Engineer: The target is a bacterial PaaI family thioesterase: MNIDDLPQIPSREFMGGAVQSVEDDGSRASVRFRPPEGMTNPHGTVQGGFVAAMVDDTVSLATWFAGGERTFVTSSLSCFYLRPVPAGVGLLVTCELVRVGQRQAVFEAVVQVDGDHTPLVKAVQIQSFL

The starting binder is: SEAEEEIKEILEALIEALKDAETLEEAEEIVNAMPDEEVKDAKKAVDEAFDNGLLSKLGFTQSEISILVKASNAAEAWAKAQ

Here is the predicted structure of the unmutated complex.
Amino acid sequence: MNIDDLPQIPSREFMGGAVQSVEDDGSRASVRFRPPEGMTNPHGTVQGGFVAAMVDDTVSLATWFAGGERTFVTSSLSCFYLRPVPAGVGLLVTCELVRVGQRQAVFEAVVQVDGDHTPLVKAVQIQSFL
Amino acid sequence: SEAEEEIKEILEALIEALKDAETLEEAEEIVNAMPDEEVKDAKKAVDEAFDNGLLSKLGFTQSEISILVKASNAAEAWAKAQ
Repeated sequence: MNIDDLPQIPSREFMGGAVQSVEDDGSRASVRFRPPEGMTNPHGTVQGGFVAAMVDDTVSLATWFAGGERTFVTSSLSCFYLRPVPAGVGLLVTCELVRVGQRQAVFEAVVQVDGDHTPLVKAVQIQSFL
Repeated sequence: SEAEEEIKEILEALIEALKDAETLEEAEEIVNAMPDEEVKDAKKAVDEAFDNGLLSKLGFTQSEISILVKASNAAEAWAKAQ
């Protein structure tokens, strides 16, 4: 898929994000983020709520394609913060479709420093189609 | 502004230098081959652009911003090696 044909998303821009890839069937998507300094907590890491927003953005991108462009809402997002997310560096968020049905899609996601394989955050997100 | 135009020019040059780098390692090799002063200027421009939300204002595409995220990490690796 040509990512430059995707619409500009204001919230993604706010987080310093750019789509890396998305499968046409929504089975996998990835988004790079370089979070602005304002998302950093006093300890020099990215605030967990903003990391969750990056996961939500990436999963929502995939959901659009997995659901055949049906509208949806988030039913739940669970984040497991395994390691600190460092400030001042580019991040990669990747999600994979676990299951899609008539009413819901389930995704798993991982946050890592871009170019590093170590998972910093793992997440599960459930999207409900309207 | 004149400052934002200077940032834009630096970022455009950085994108051109890194557009064919497929991995962080390739990006690091390119950055390590640049003059140190040029890397310093590039890192400052990248950090300022992301921290102040300038990229969409300056007209960069998602592909170009994705390259700049890789550039950010390559420049950070260079800075740590100094």

Analyst: Every structure and outcome here reflects how a computer model sees the interface, and none is a laboratory measurement.

Engineer: Does the binder's Q62N mutant lose affinity for the target?

Analyst: Yes, it is predicted to lose affinity. Q62, in the binder's fifth helix, hydrogen-bonds through its backbone to target D4. It also reaches target V19, resting against it and bonding to its backbone. Asparagine has the same amide on a shorter arm, and it trades these contacts for packing and a backbone bond at target I3. Binder F60 gains a backbone bond to target Q8, but reaching the V19 strand seems to matter more. Q62 stays.

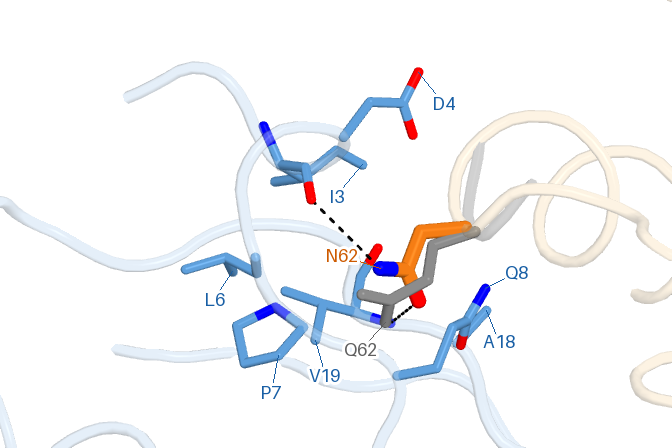
Q62N is shown near target I3, D4 and V19, with the old side chain gray, the new one orange and target residues blue. The close-ups each come from a single predicted structure, whose polar contacts are dashed; the discussion ignores those that don't recur across predictions.

Engineer: Rate Q62Y as a change to the binder.

Analyst: Very harmful, by the prediction. The model cannot place this mutant on the target with confidence, so there are no new contacts to read. A rigid, bulky tyrosine probably cannot reproduce the way glutamine's slender amide meets the backbone of target V19.

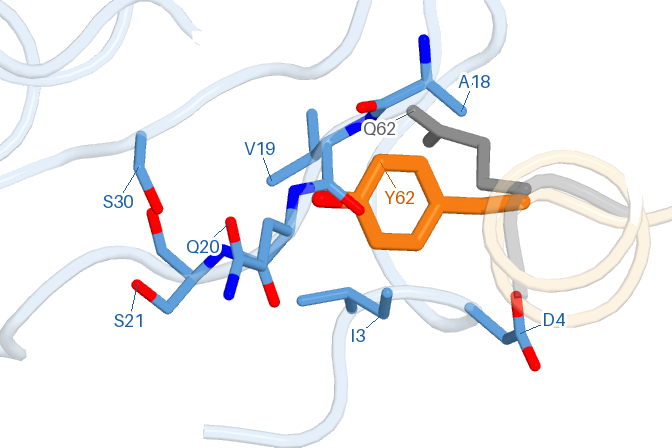
Q62Y is laid onto the parent's pose near target I3, D4, A18 and V19.

Engineer: Verdict on F50P?

Analyst: Strongly detrimental in the model, with no reliable binding arrangement. F50, in the binder's third helix, lies against G16 and R34 in the target's loops. Glycine has no side chain, so it leaves backbone exposed for a flat ring to cover. Proline likely forfeits that cover and may also distort the helix.

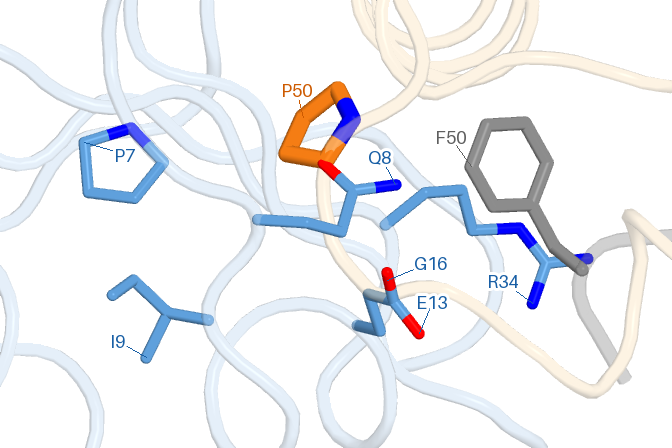
F50P is laid onto the parent's pose near target G16 and R34.

Engineer: What does S63T do to affinity for the target?

Analyst: It reduces predicted affinity. S63, in the fifth helix, hydrogen-bonds to target D4 through both its backbone and its hydroxyl, and threonine keeps those bonds. Binder Q62 even adds contacts with target I3 and Q8, and binder S72 bonds to target R34. The contacts don't explain the decline, and serine stays.

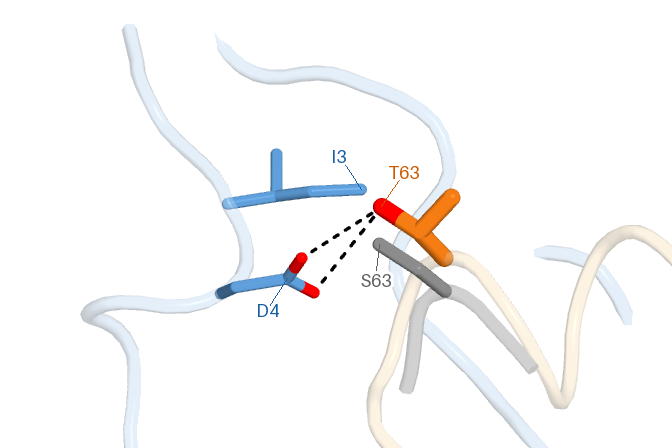
S63T is shown beside target I3 and D4.

Engineer: Does Q62G retain less affinity than the parent sequence?

Analyst: Yes, far less is expected, and the model finds no convincing placement. Glycine removes the side chain that reaches target V19, and it tends to loosen helices. With asparagine and tyrosine also faring worse, this position appears to need glutamine's particular length and polar tip.

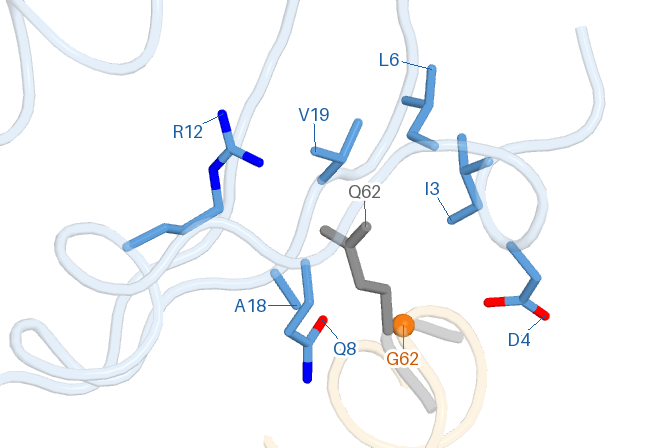
Q62G is laid onto the parent's pose near target D4, A18 and V19.

Engineer: Does L24H+S66I lose affinity?

Analyst: Yes, the predicted loss is large, and the binder's position becomes uncertain. L24, in the second helix, sits against target G115, while S66, in the fifth, hydrogen-bonds to target R32. Histidine makes a greasy contact more polar, and isoleucine replaces a small hydroxyl with branched hydrocarbon. Either could be responsible, and neither is kept.

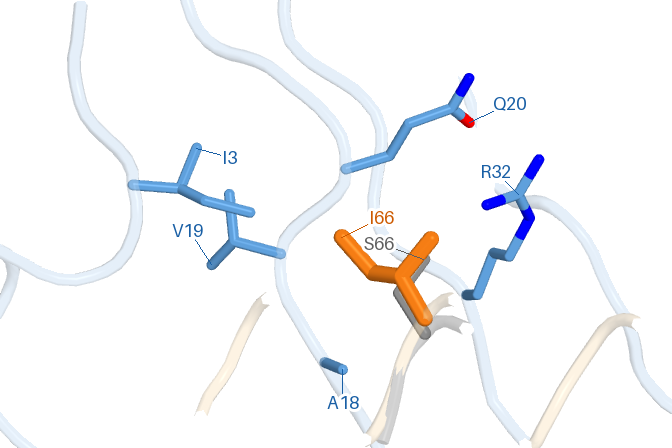
S66I, from L24H+S66I, is laid onto the parent's pose near target A18, Q20 and R32.

Engineer: How would you rate K70R?

Analyst: Beneficial, most likely, according to the model. K70, in the fifth helix, puts a positive charge near the target's positive R32, and arginine does the same, so the contacts leave the gain unexplained. Arginine's broad tip does offer more ways to pair with an acid, and target D114 is nearby, but that is only a possibility here. K70R enters the parent sequence.

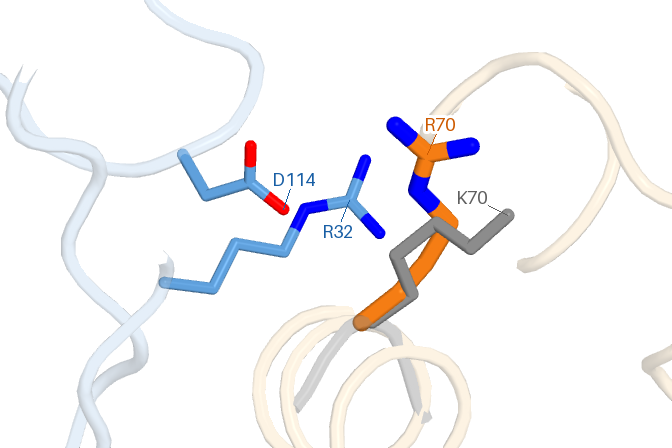
K70R is shown with target R32 and D114.

Engineer: And the verdict on D51E+I65F?

Analyst: Severely detrimental in the prediction, which settles on no dependable pose. D51, in the third helix, forms a salt bridge with target R34 and bonds to the backbone of target E37. I65, in the fifth helix, fits against target A18. Both replacements keep the general chemistry but add size, so crowding is plausible, though I can't tell at which position. Both are dropped.

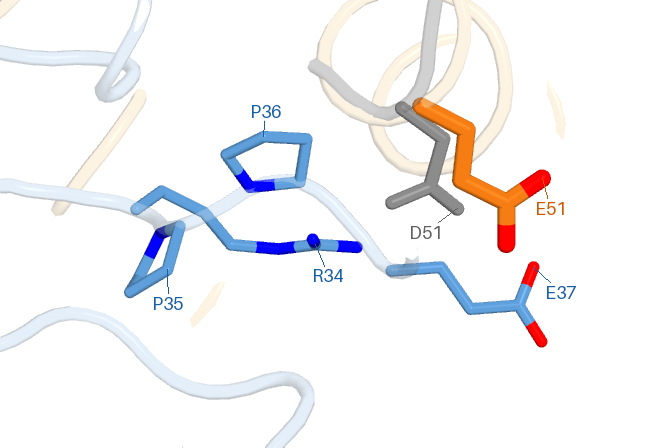
D51E, from D51E+I65F, is laid onto the parent's pose near target R34, P36 and E37.

Engineer: What does K57Y do to affinity?

Analyst: It leaves predicted affinity about where it is. Position 57, in the fourth helix, has no lasting contact with the target as either lysine or tyrosine, which probably explains the tolerance. Binder Q62 picks up a bond to the backbone of target L6, and binder S66 bonds to target Q20, without a clear benefit. The parent keeps K57.

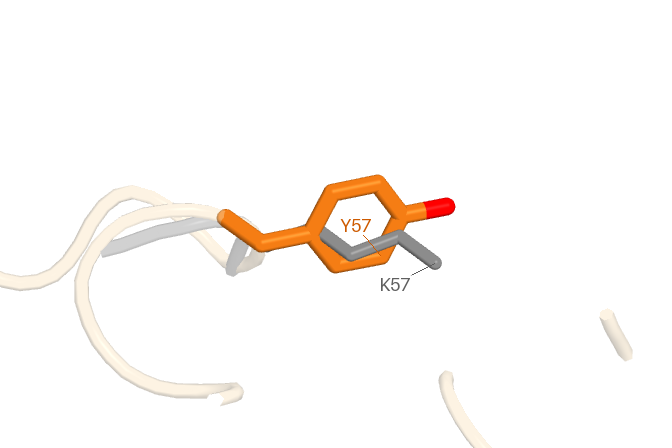
K57Y is shown with no target residue close enough to be drawn.

Engineer: Does F50H retain less affinity than the parent sequence?

Analyst: Yes, much less in the model. Histidine still leans on target R34 but no longer covers target G16, and binder V69 loses touch with target F33. Being aromatic is apparently not enough, since this smaller, more polar ring substitutes poorly for phenylalanine.

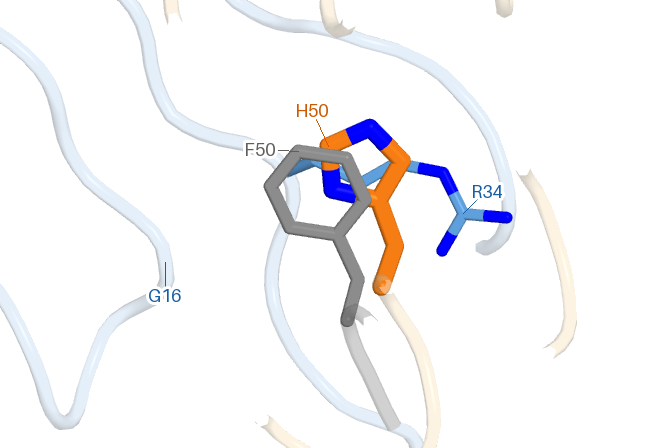
F50H is shown with target G16 and R34.

Engineer: Does Q62Y lose affinity now that the parent carries K70R?

Analyst: Yes, a large loss is predicted again, and again there is no trustworthy pose. Arginine at binder position 70 does not seem to make up for replacing the glutamine that ties into target V19.

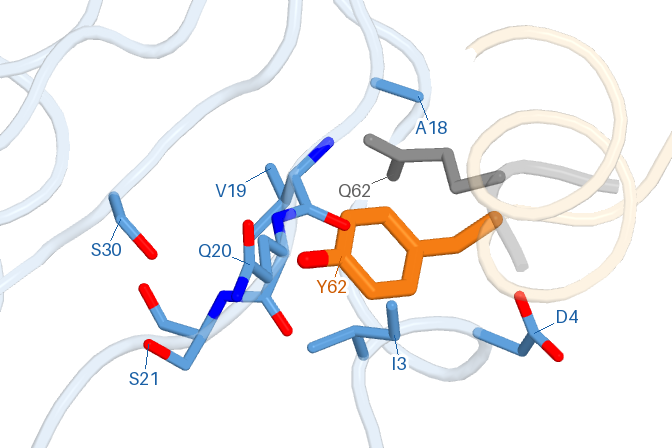
Q62Y is laid onto the parent's pose near target D4, A18, V19 and Q20.

Engineer: Rate S66W+V69Y.

Analyst: Very harmful, as modelled. Both positions lie in the fifth helix, where S66 bonds to target R32 and V69 nestles against target R32, F33, R34 and G90. In the mutant the whole binder shifts, with W66 on target A18, R32 and F33, and Y69 on target G16, G17 and R34.

The binder's L54, L55 and S56 find new contacts around target E13 and Q8. However, binder D47 and D51 lose their salt bridges to target R34, and F50 leaves target G16. The rings together seem too bulky for the original fit, and the parent stands.

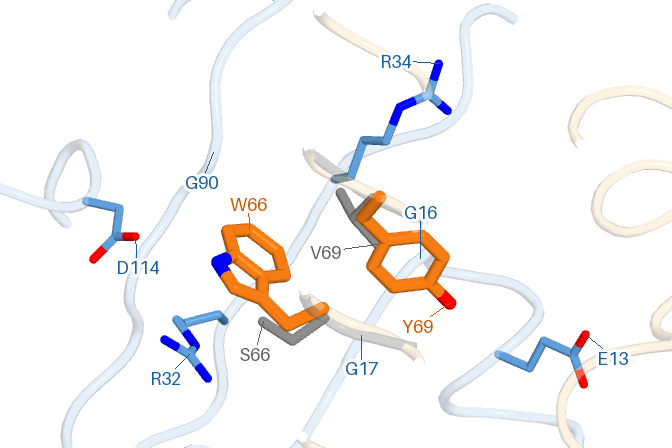
S66W+V69Y is shown with the old binder laid onto the new pose, near target G16, G17, R32 and R34.

Engineer: Verdict on D51N?

Analyst: Neutral, by the prediction. Asparagine gives up the salt bridge to target R34, but it also removes a negative charge beside target E37. It keeps the packing and backbone bond there and adds a bond to the E37 side chain. Binder S72 also bonds to target R34, and Q62 to the backbone of target L6. The gains and losses may cancel, and D51 remains.

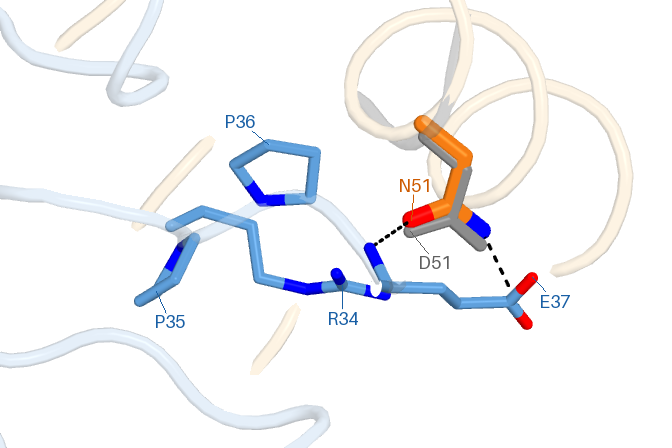
D51N is shown with target R34, P36 and E37.

Engineer: What does V69P do to affinity?

Analyst: It raises predicted affinity. Proline keeps valine's packing against target R32, F33 and R34, while letting go of target G90. Binder Q62 gains a bond to the backbone of target L6 but stops packing on V19, and binder S66 loses its side-chain bond to target R32.

Proline often disrupts helices, and these exchanges don't clearly account for the gain. Its compact ring may suit a close approach to the target's strand. V69P joins K70R in the parent sequence.

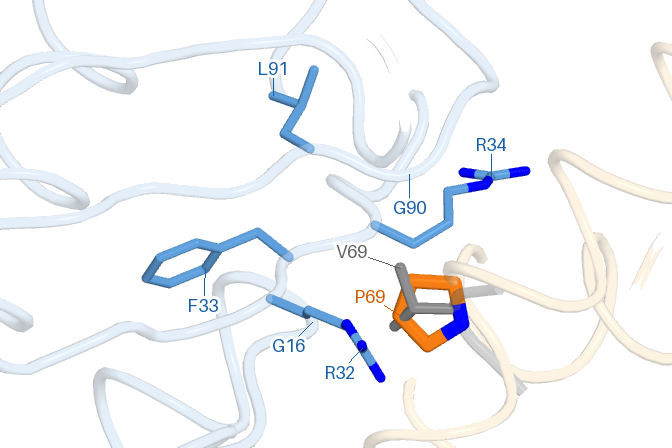
V69P is shown with target R32, F33, R34 and G90.

Engineer: Does S63E retain less affinity than the parent sequence?

Analyst: Yes, far less is predicted. In the parent, S63 touches target I3 and hydrogen-bonds to target D4. Glutamate holds neither, and the binder shifts, losing the contacts of its Q62 with target D4, its S56 with target E13 and its D51 packing with target E37. Swapping a small hydrogen-bond donor for a longer acid probably repels D4.

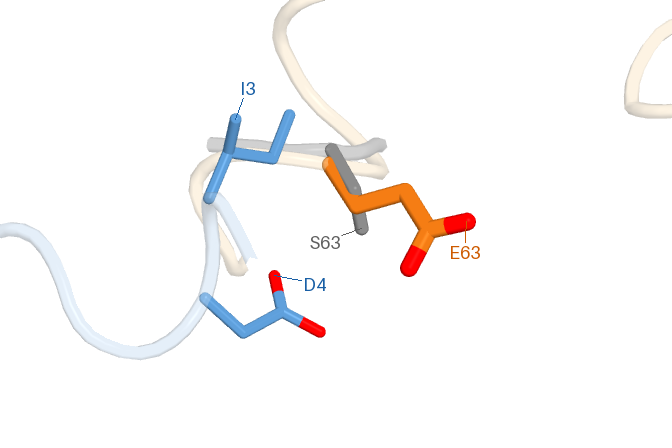
S63E is shown beside target I3 and D4.

Engineer: Does D20G+E76I lose affinity?

Analyst: No, it is predicted to gain affinity. Position 20, in a binder loop, stays clear of the target before and after. E76, in the fifth helix, has no consistent contact in the current parent, whereas isoleucine settles against target V89. Meanwhile, binder S56 stops packing on target E13. Matching one hydrophobic side chain with another is a plausible source of the gain, but neither change is tested alone. Both are carried forward.

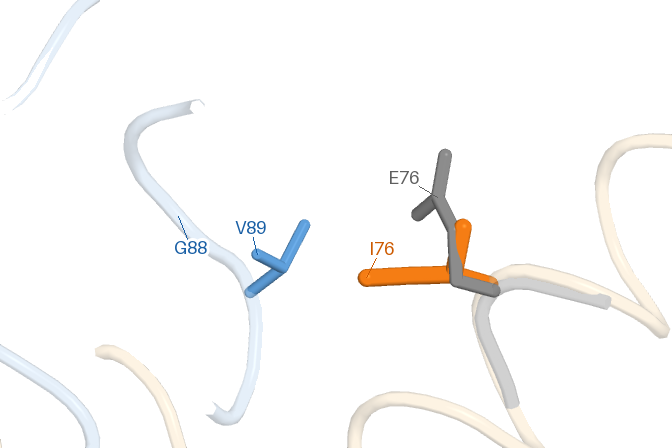
E76I, from D20G+E76I, is shown with target G88 and V89.

Engineer: Rate F50V.

Analyst: Very harmful, most likely, going by the model. Valine touches target R34 and P36 but leaves target G16 uncovered. It is hydrophobic, yet seems too short and branched to provide phenylalanine's broad face.

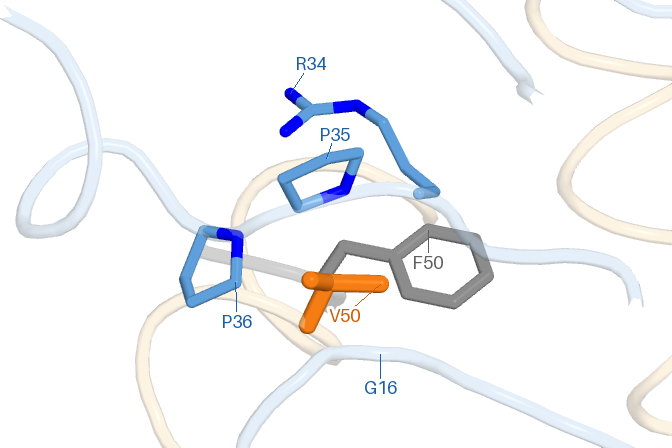
F50V is shown with target G16, R34 and P36.

Engineer: Verdict on F50Q?

Analyst: Strongly detrimental in the prediction. Glutamine does reach target G16, and it bonds to the backbone of target R34. But binder D51 loses its salt bridge to target R34 and its bond to the E37 backbone, and binder L24 leaves target G115.

Binder V46 now touches target R34 and binder L55 bonds to target E13, while binder K43 brings a like charge near R34. Merely reaching G16 thus appears insufficient. All the replacements at position 50 suggest a need for a large, flat, nonpolar side chain, so F50 stays.

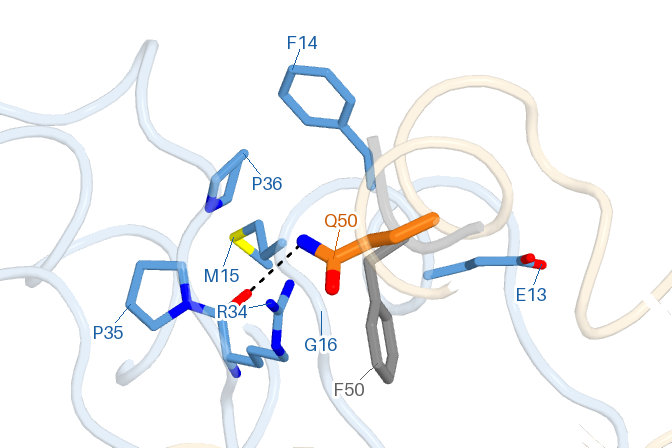
F50Q is shown with the old binder laid onto the new pose, near target E13, G16 and R34.

Engineer: Which design is best overall?

Analyst: The one carrying D20G+V69P+K70R+E76I, which has a confidently modelled interface and is predicted to bind far better than the start: SEAEEEIKEILEALIEALKGAETLEEAEEIVNAMPDEEVKDAKKAVDEAFDNGLLSKLGFTQSEISILPRASNAAIAWAKAQ

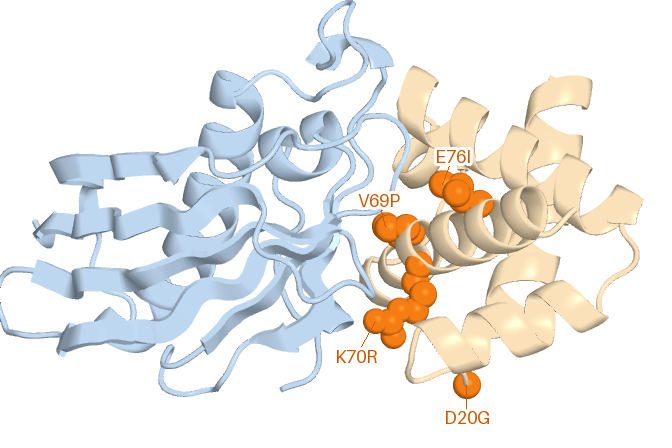
The whole final complex is shown with the target pale blue, the binder pale orange and side chains that differ from the start as orange spheres.

Engineer: So what does this target want from a binder?

Analyst: The predictions favor an interface built mainly on the binder's third and fifth helices. On the third, they favor phenylalanine at 50, spanning target G16 and R34, with D47 pairing with R34 alongside it. Position 51, between target R34 and E37, accepts aspartate or asparagine.

On the fifth, they favor glutamine at 62 to meet the target's backbone at V19 and L6, and serine at 63 for target D4. A compact proline at 69 suits target R32, F33 and R34. Arginine is preferred at 70, where in the final model it forms a salt bridge with target D114, and binder N73 bonds to the backbone of target G90 and D114. A hydrophobic residue at 76 fits target V89, though its benefit is seen only together with D20G.

The predictions argue against replacing F50 or Q62, and against an acid or even threonine at 63. They also disfavor added bulk around 65, 66 and 69, although that evidence comes only from paired changes.